An arginine on a loop stands out in this binding site, where the other residues belong to helices and strands. The target is a putative ArsR family transcriptional regulator from Mycobacteriales, possibly a single domain of it, and the binder is a nanobody. All structures and binding outcomes here come from computational prediction, and none has been measured.

Target sequence: MLHAAPTLDEQVDILKALADPVRLDLLRRIAAVDEMACTDLVDESHVSASTVSYHVKTLRTAGLVQVRKEGRNFHYTYRPETARALAAALNSLG

Starting nanobody: QVQLQESGGGLVQPGGSLRLSCAASGTILEYNLMGWYRQAPGKERELVASIWDEDFIDYAESVEGRFTISRDNVKNTLYLQMNSLKPEDTAMYYCRDEMTKSWGQGTQVTVSS

Predicted structure:
Amino acid sequence: MLHAAPTLDEQVDILKALADPVRLDLLRRIAAVDEMACTDLVDESHVSASTVSYHVKTLRTAGLVQVRKEGRNFHYTYRPETARALAAALNSLG
Amino acid sequence: QVQLQESGGGLVQPGGSLRLSCAASGTILEYNLMGWYRQAPGKERELVASIWDEDFIDYAESVEGRFTISRDNVKNTLYLQMNSLKPEDTAMYYCRDEMTKSWGQGTQVTVSS
């Protein structure tokens, strides 16, 4: 399969990563652009750089965000395949 | 407020080893990009190693293979294991929390016969 179906544990981890209003807002901002610089995300949000780093680490671990590090600068890209895989799994409840 | 306290420096012979520690309070090291820097007399401060997690560890070319950065999330402490030390490694070593832009006071490493 081109898209491996997530296990139950993986589905739960994705859902837990989405279940925070600050983290979901950050994800939406990341998804709205091709690549989000950490400094721009901090500037747009009402949260500290450490809070951004914490939430993005959670999003990356869940497979929702890819991180590219260039020196001391982080760049974030939304991974729609992860959300798509979760949606397919939820739709199969039937 | 963030406080970073380095320790573990000292005098060591070439080829020797030291482990530096950086104890943190007011920040959670696990969440942040952390770095070790060094500054030799008359030189600019330079990045030696950085860690965000196991997939995002970087080393300066001059120390790669000899130094290992790590952290203990329970103790909220950053480490730098320094092996095969050379006189060129002589410097004041600082830890930095890259997200809060906080520095420690530094710990001196001197490699001399």

Numbering runs sequentially along each chain and follows no antibody scheme. Substitutions are always in the binder, and each variant is compared with the parent sequence, the best design up to that point.

Problem. In CDR1, L33 rests against the target's K69, F74 and that loop arginine, R72. What does L33I do?

Solution. The variant scores far below the parent sequence and has no reliable predicted pose. Isoleucine is as hydrophobic as leucine but branches nearer the backbone, so shape probably matters here.

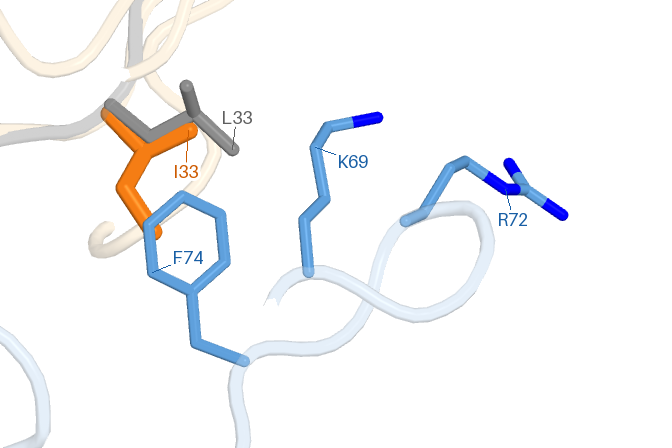
L33I beside target K69, R72 and F74, with the old side chain gray, the new one orange and target residues blue. Only one of the repeated predictions is pictured each time, with dashes for its possible hydrogen bonds; only those that persist from model to model count as bonds in the text.

Problem. In CDR2, the binder's S50 grazes target K69, D53 forms a salt bridge with target R60, and F56 lies against target R60, V67 and K69. How does S50G/D53T/F56G fare?

Solution. It ranks far worse, and its placement is uncertain. A charge and an aromatic ring vanish together, and the glycines may loosen CDR2, but no single substitution can be blamed.

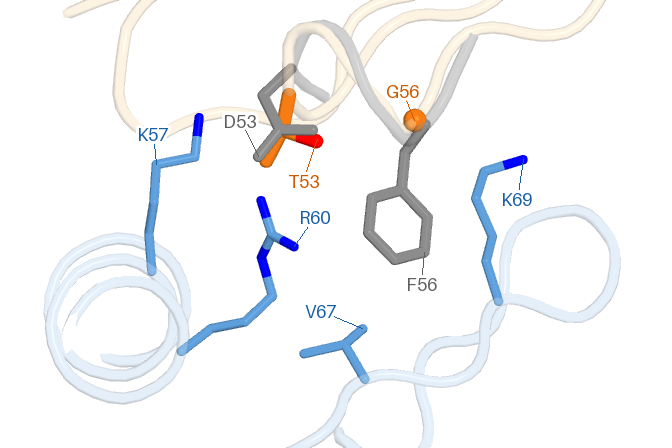
F56G and D53T laid onto the parent's pose, near target K57, R60, V67 and K69.

Problem. Return to L33, next to target K69, R72 and F74. What happens with the large indole ring of L33W?

Solution. The result falls far below the parent sequence, with no dependable model of the complex. The ring may be too bulky for this space.

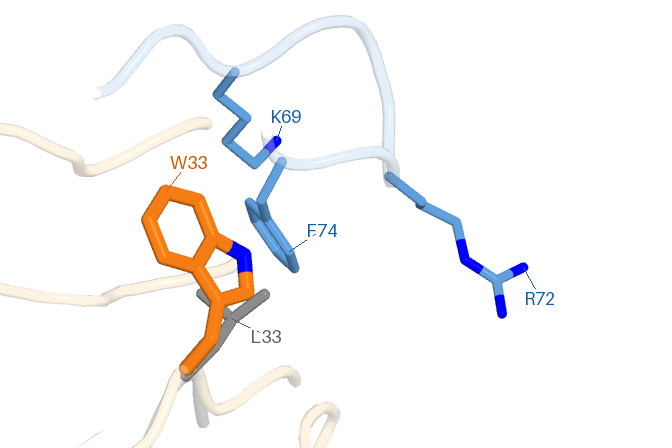
L33W with target K69, R72 and F74.

Problem. F56L exchanges an aromatic side chain for an aliphatic one where CDR2 meets target R60, V67 and K69. Where does it rank?

Solution. It ranks worse. Leucine keeps V67 and K69 but no longer reaches R60, which suggests that a flat ring is useful against the arginine.

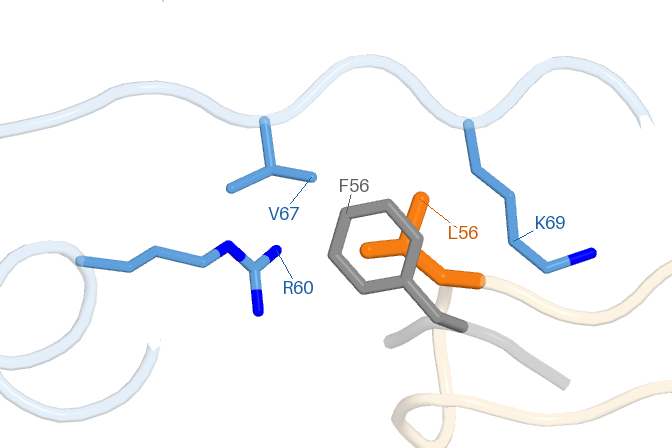
F56L with target R60, V67 and K69.

Problem. L33F puts a phenyl ring where leucine touches target K69, R72 and F74. What follows?

Solution. This variant scores far below the parent sequence and cannot be docked with confidence. Although aromatic rings often pair well with arginine and phenylalanine, this position seems intolerant of added bulk or altered branching.

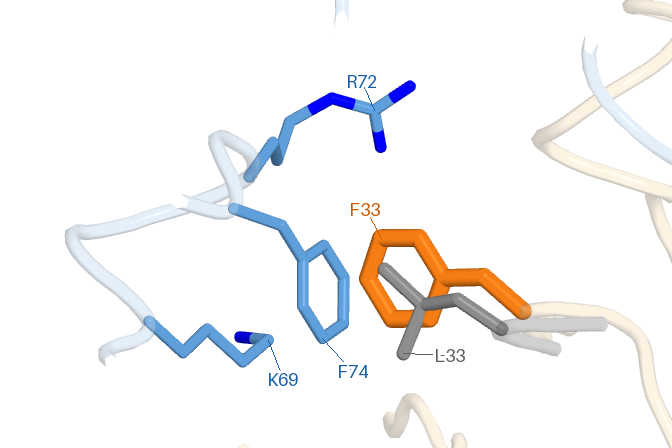
L33F with target K69, R72 and F74.

Problem. In CDR1, Y31 leans on target Y54, and its backbone hydrogen-bonds to target S53. What is the effect of Y31W?

Solution. It scores above the parent sequence and replaces it. W31 keeps both interactions and also covers target S50, as the neighboring binder residue N32 now does. The broader ring probably buries more of this helical surface.

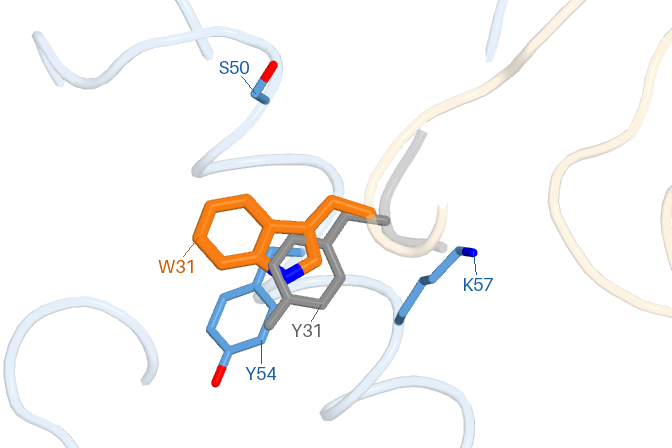
Y31W with target S50, Y54 and K57.

Problem. F56W enlarges the CDR2 ring that meets target R60, V67 and K69. How does it compare?

Solution. The variant ranks worse. W56 retains those partners and adds target F74, while binder D53 settles against target K57. The contacts do not explain the loss.

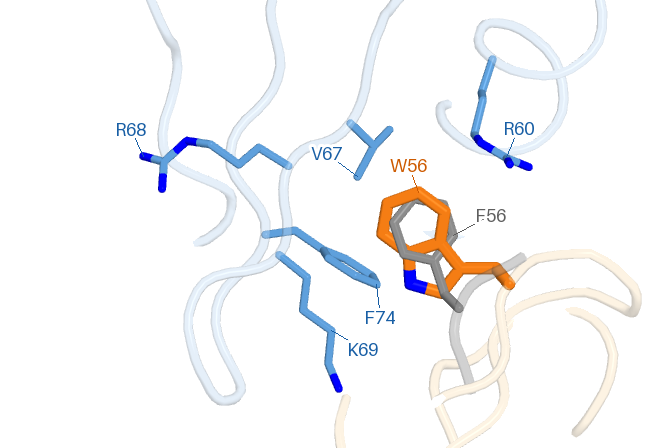
F56W with target R60, V67, R68, K69 and F74.

Problem. L29 in CDR1 has no consistent target contact, F56 touches target R60, V67 and K69, and D58 in CDR2 forms a salt bridge with K69. What does L29I/F56W/D58E do?

Solution. It ranks better, and all three substitutions enter the parent sequence. I29 still makes no steady contact, W56 meets R60, V67 and F74, and E58 keeps the K69 bridge. Binder D53 gives up its bridge to R60 and rests on target K57, and binder R96 replaces E98 against target R72. Since F56W alone loses ground, its companions evidently matter. Perhaps the longer glutamate accommodates the larger ring, but neither companion is tested alone.

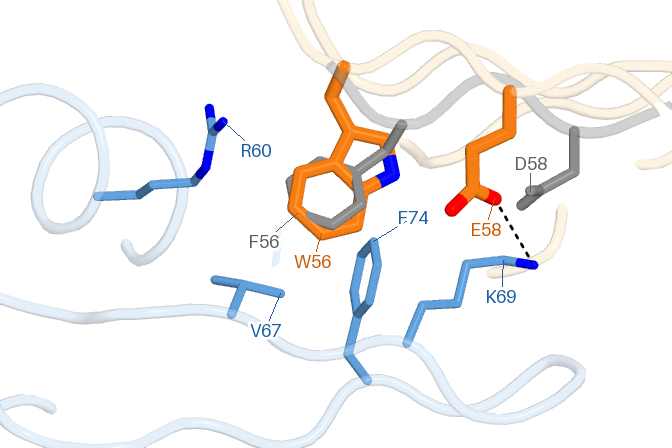
F56W and D58E with target R60, V67, K69 and F74.

Problem. In CDR1, the backbone of E30 hydrogen-bonds to target K57, and N32 touches and hydrogen-bonds to target S50. In CDR2, E58 pairs with target K69. What comes of E30D/N32I/E58Q?

Solution. It scores far below the parent sequence, and no trustworthy pose emerges. Isoleucine lacks asparagine's hydrogen-bonding amide and glutamine cannot form a salt bridge, so either might contribute, as might the shorter D30.

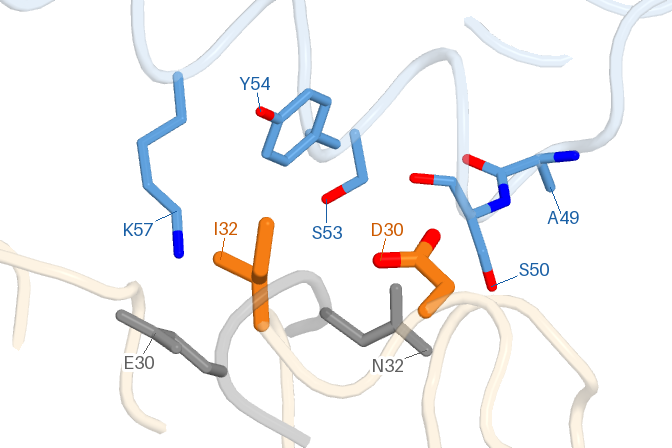
N32I and E30D laid onto the parent's pose, near target A49, S50, S53, Y54 and K57.

Problem. N32 hydrogen-bonds to target S50, L33 now touches target K69 and F74, and D55 in CDR2 bridges to target R60. How does N32G/L33I/D55F rank?

Solution. Far worse, with the binding geometry left unresolved. L33I by itself is very costly in the starting design, so the value of the two lost polar side chains cannot be read from this result.

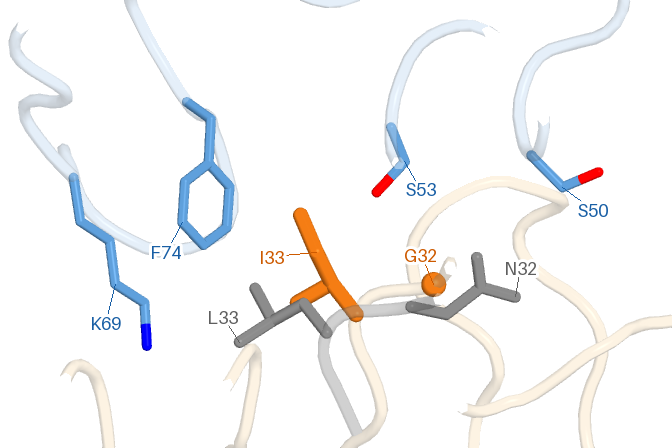
L33I and N32G with target S50, S53, K69 and F74.

Problem. W31 covers target S50 and Y54, W56 meets target R60, V67 and F74, and E58 pairs with target K69. What happens when W31Y/W56L/E58D shrinks all three?

Solution. The variant lands far below the parent sequence. Y31 loses S50, L56 touches only K69, and D58 keeps the salt bridge. Elsewhere the binder's L33 gains R72 and its S50 hydrogen-bonds to K69, but W52, D53 and R96 slip away from target V56, K57 and R72, respectively. Reduced aromatic coverage is a plausible cause, in line with the earlier single substitutions at 31 and 56.

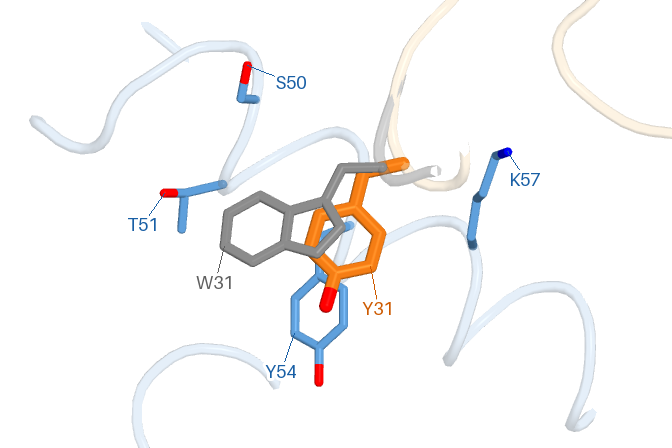
W31Y with target S50, T51, Y54 and K57.

Problem. L33D places a negative charge where leucine lies against target K69 and F74. What is the outcome?

Solution. It scores above the parent sequence and is carried forward. D33 forms salt bridges with K69 and R72 while still touching F74. Binder E98 also bridges to R72 as binder Y37 and R96 leave it, and W56 shifts from F74 to K69. Aspartate branches at the same point as leucine, so it probably fits the same space while complementing the positive charges around it.

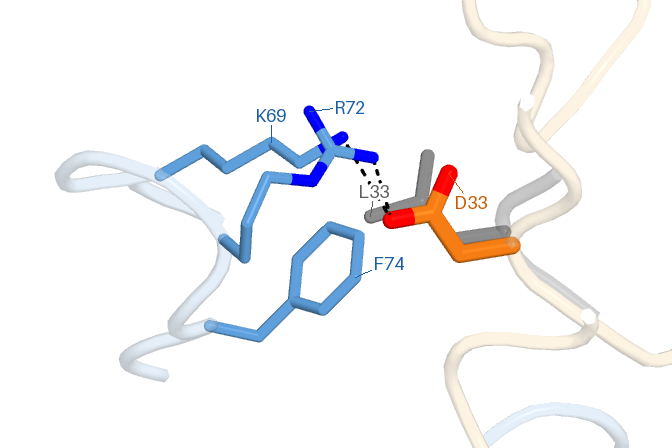
L33D with target K69, R72 and F74.

Problem. W31 now spans target S50, T51 and Y54, with its backbone bonded to target S53. What does W31Y do in this setting?

Solution. It ranks worse. Tyrosine holds on to Y54 and the backbone bond but loses S50 and T51, which supports the idea that the wider ring earns its place through coverage.

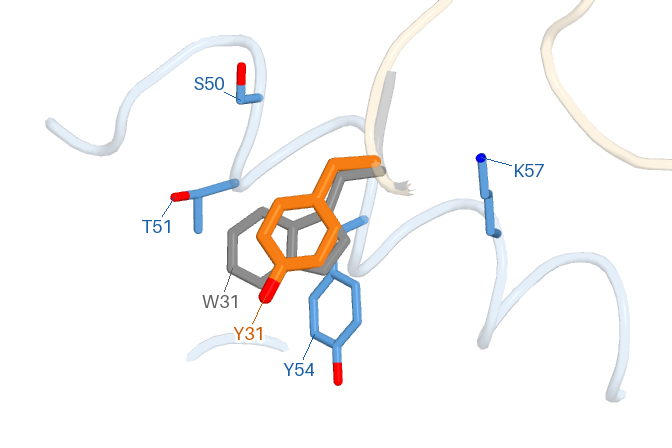
W31Y with target S50, T51, Y54 and K57.

Problem. W31S offers a small hydroxyl side chain in place of the ring over target S50, T51 and Y54. How does it fare?

Solution. It scores far below the parent sequence, with no credible pose. Serine could in principle keep the backbone hydrogen bond, so the order of tryptophan, then tyrosine, then serine points to aromatic surface as the need here.

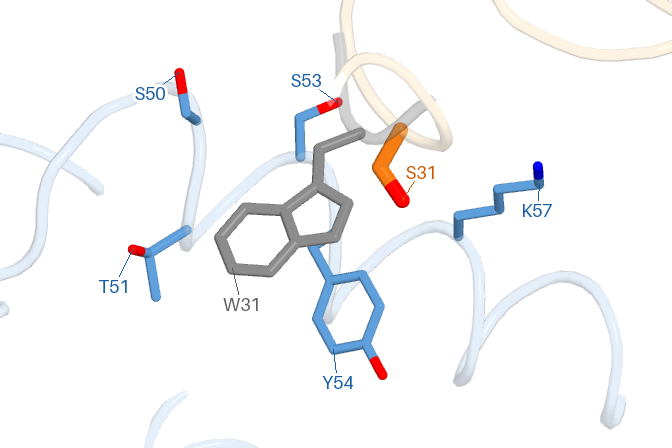
W31S with target S50, T51, S53, Y54 and K57.

Problem. The binder's own S50, in CDR2, only brushes target K69 and R72. What is the effect of S50G alone?

Solution. The variant ranks far worse, and its position on the target is uncertain. Such faint contacts do not account for this. Serine may support the local structure of the nanobody, and its loss could also have contributed to the result for S50G/D53T/F56G.

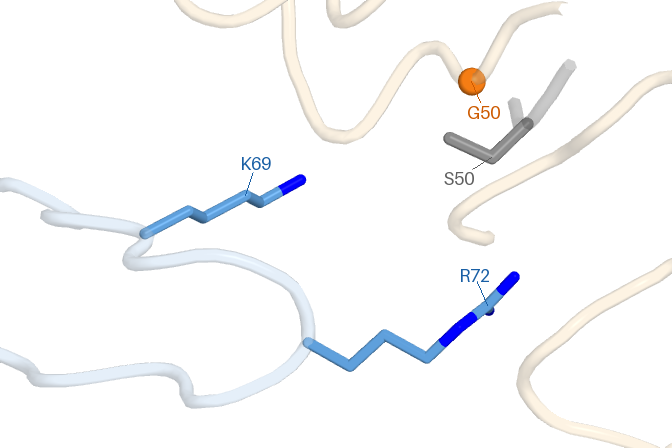
Binder S50G with target K69 and R72.

Problem. D33 bridges to target K69 and R72 and touches F74. Where does D33A stand?

Solution. Far below the parent sequence, and without a well-defined complex. Alanine supplies neither aspartate's charge nor leucine's packing, so simply making room seems not to be enough.

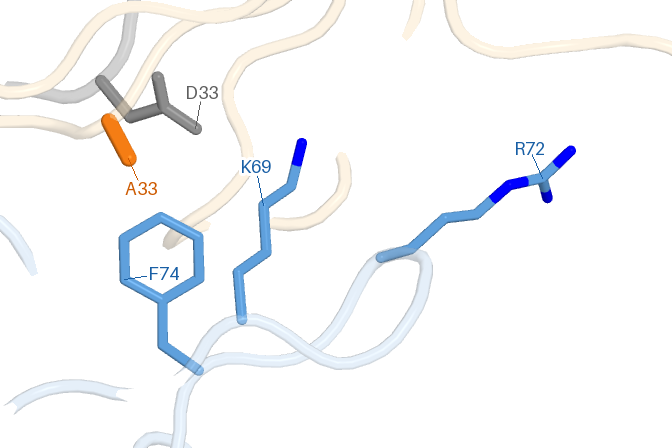
D33A with target K69, R72 and F74.

Problem. In CDR2, W52 nestles among target V56, K57, R60, V67 and F74, hydrogen-bonds to target S53, and bonds through its backbone to K57. What does W52S do?

Solution. It ranks far worse and yields no convincing pose. Tryptophan spans the target's helix and strands, probably acting as a central anchor that serine is too small to replace.

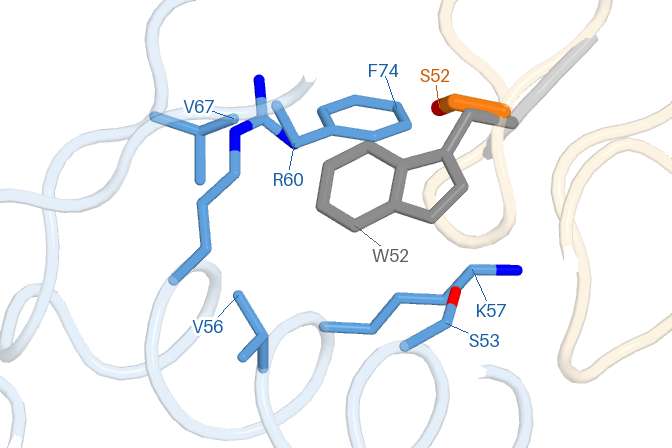
W52S laid onto the parent's pose, near target S53, V56, K57, R60, V67 and F74.

The best design overall carries L29I/Y31W/L33D/F56W/D58E. It scores far above the starting nanobody, and its interface is predicted with confidence.

Final sequence: QVQLQESGGGLVQPGGSLRLSCAASGTIIEWNDMGWYRQAPGKERELVASIWDEDWIEYAESVEGRFTISRDNVKNTLYLQMNSLKPEDTAMYYCRDEMTKSWGQGTQVTVSS

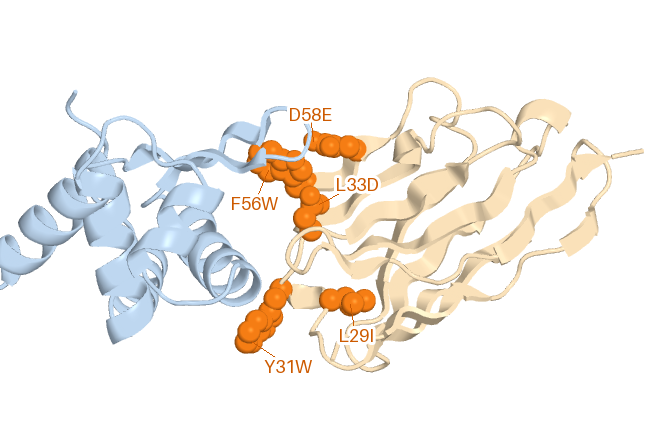
The whole final complex, with the target pale blue, the binder pale orange and side chains that differ from the start as orange spheres.

The predictions favor a binder that gives this target broad aromatic rings flanked by acids. Tryptophan at binder position 52 fills the surface between target V56, K57, R60, V67 and F74, and tryptophan at 31 covers target S50, T51 and Y54. Position 56 prefers an aromatic ring against target R60 and V67, with tryptophan coming out ahead only alongside L29I/D58E. Target K69 and R72 are best met by negative charge, above all a compact aspartate at 33, supported in the model by binder E58 and E98. Binder D55 pairs with target R60 and binder N32 hydrogen-bonds to target S50, though neither is tested alone.

The predictions disfavor isoleucine, alanine or aromatic rings at 33, smaller side chains at 31 and 52, leucine at 56, and glycine at binder position 50, even though the serine there makes so little contact with the target.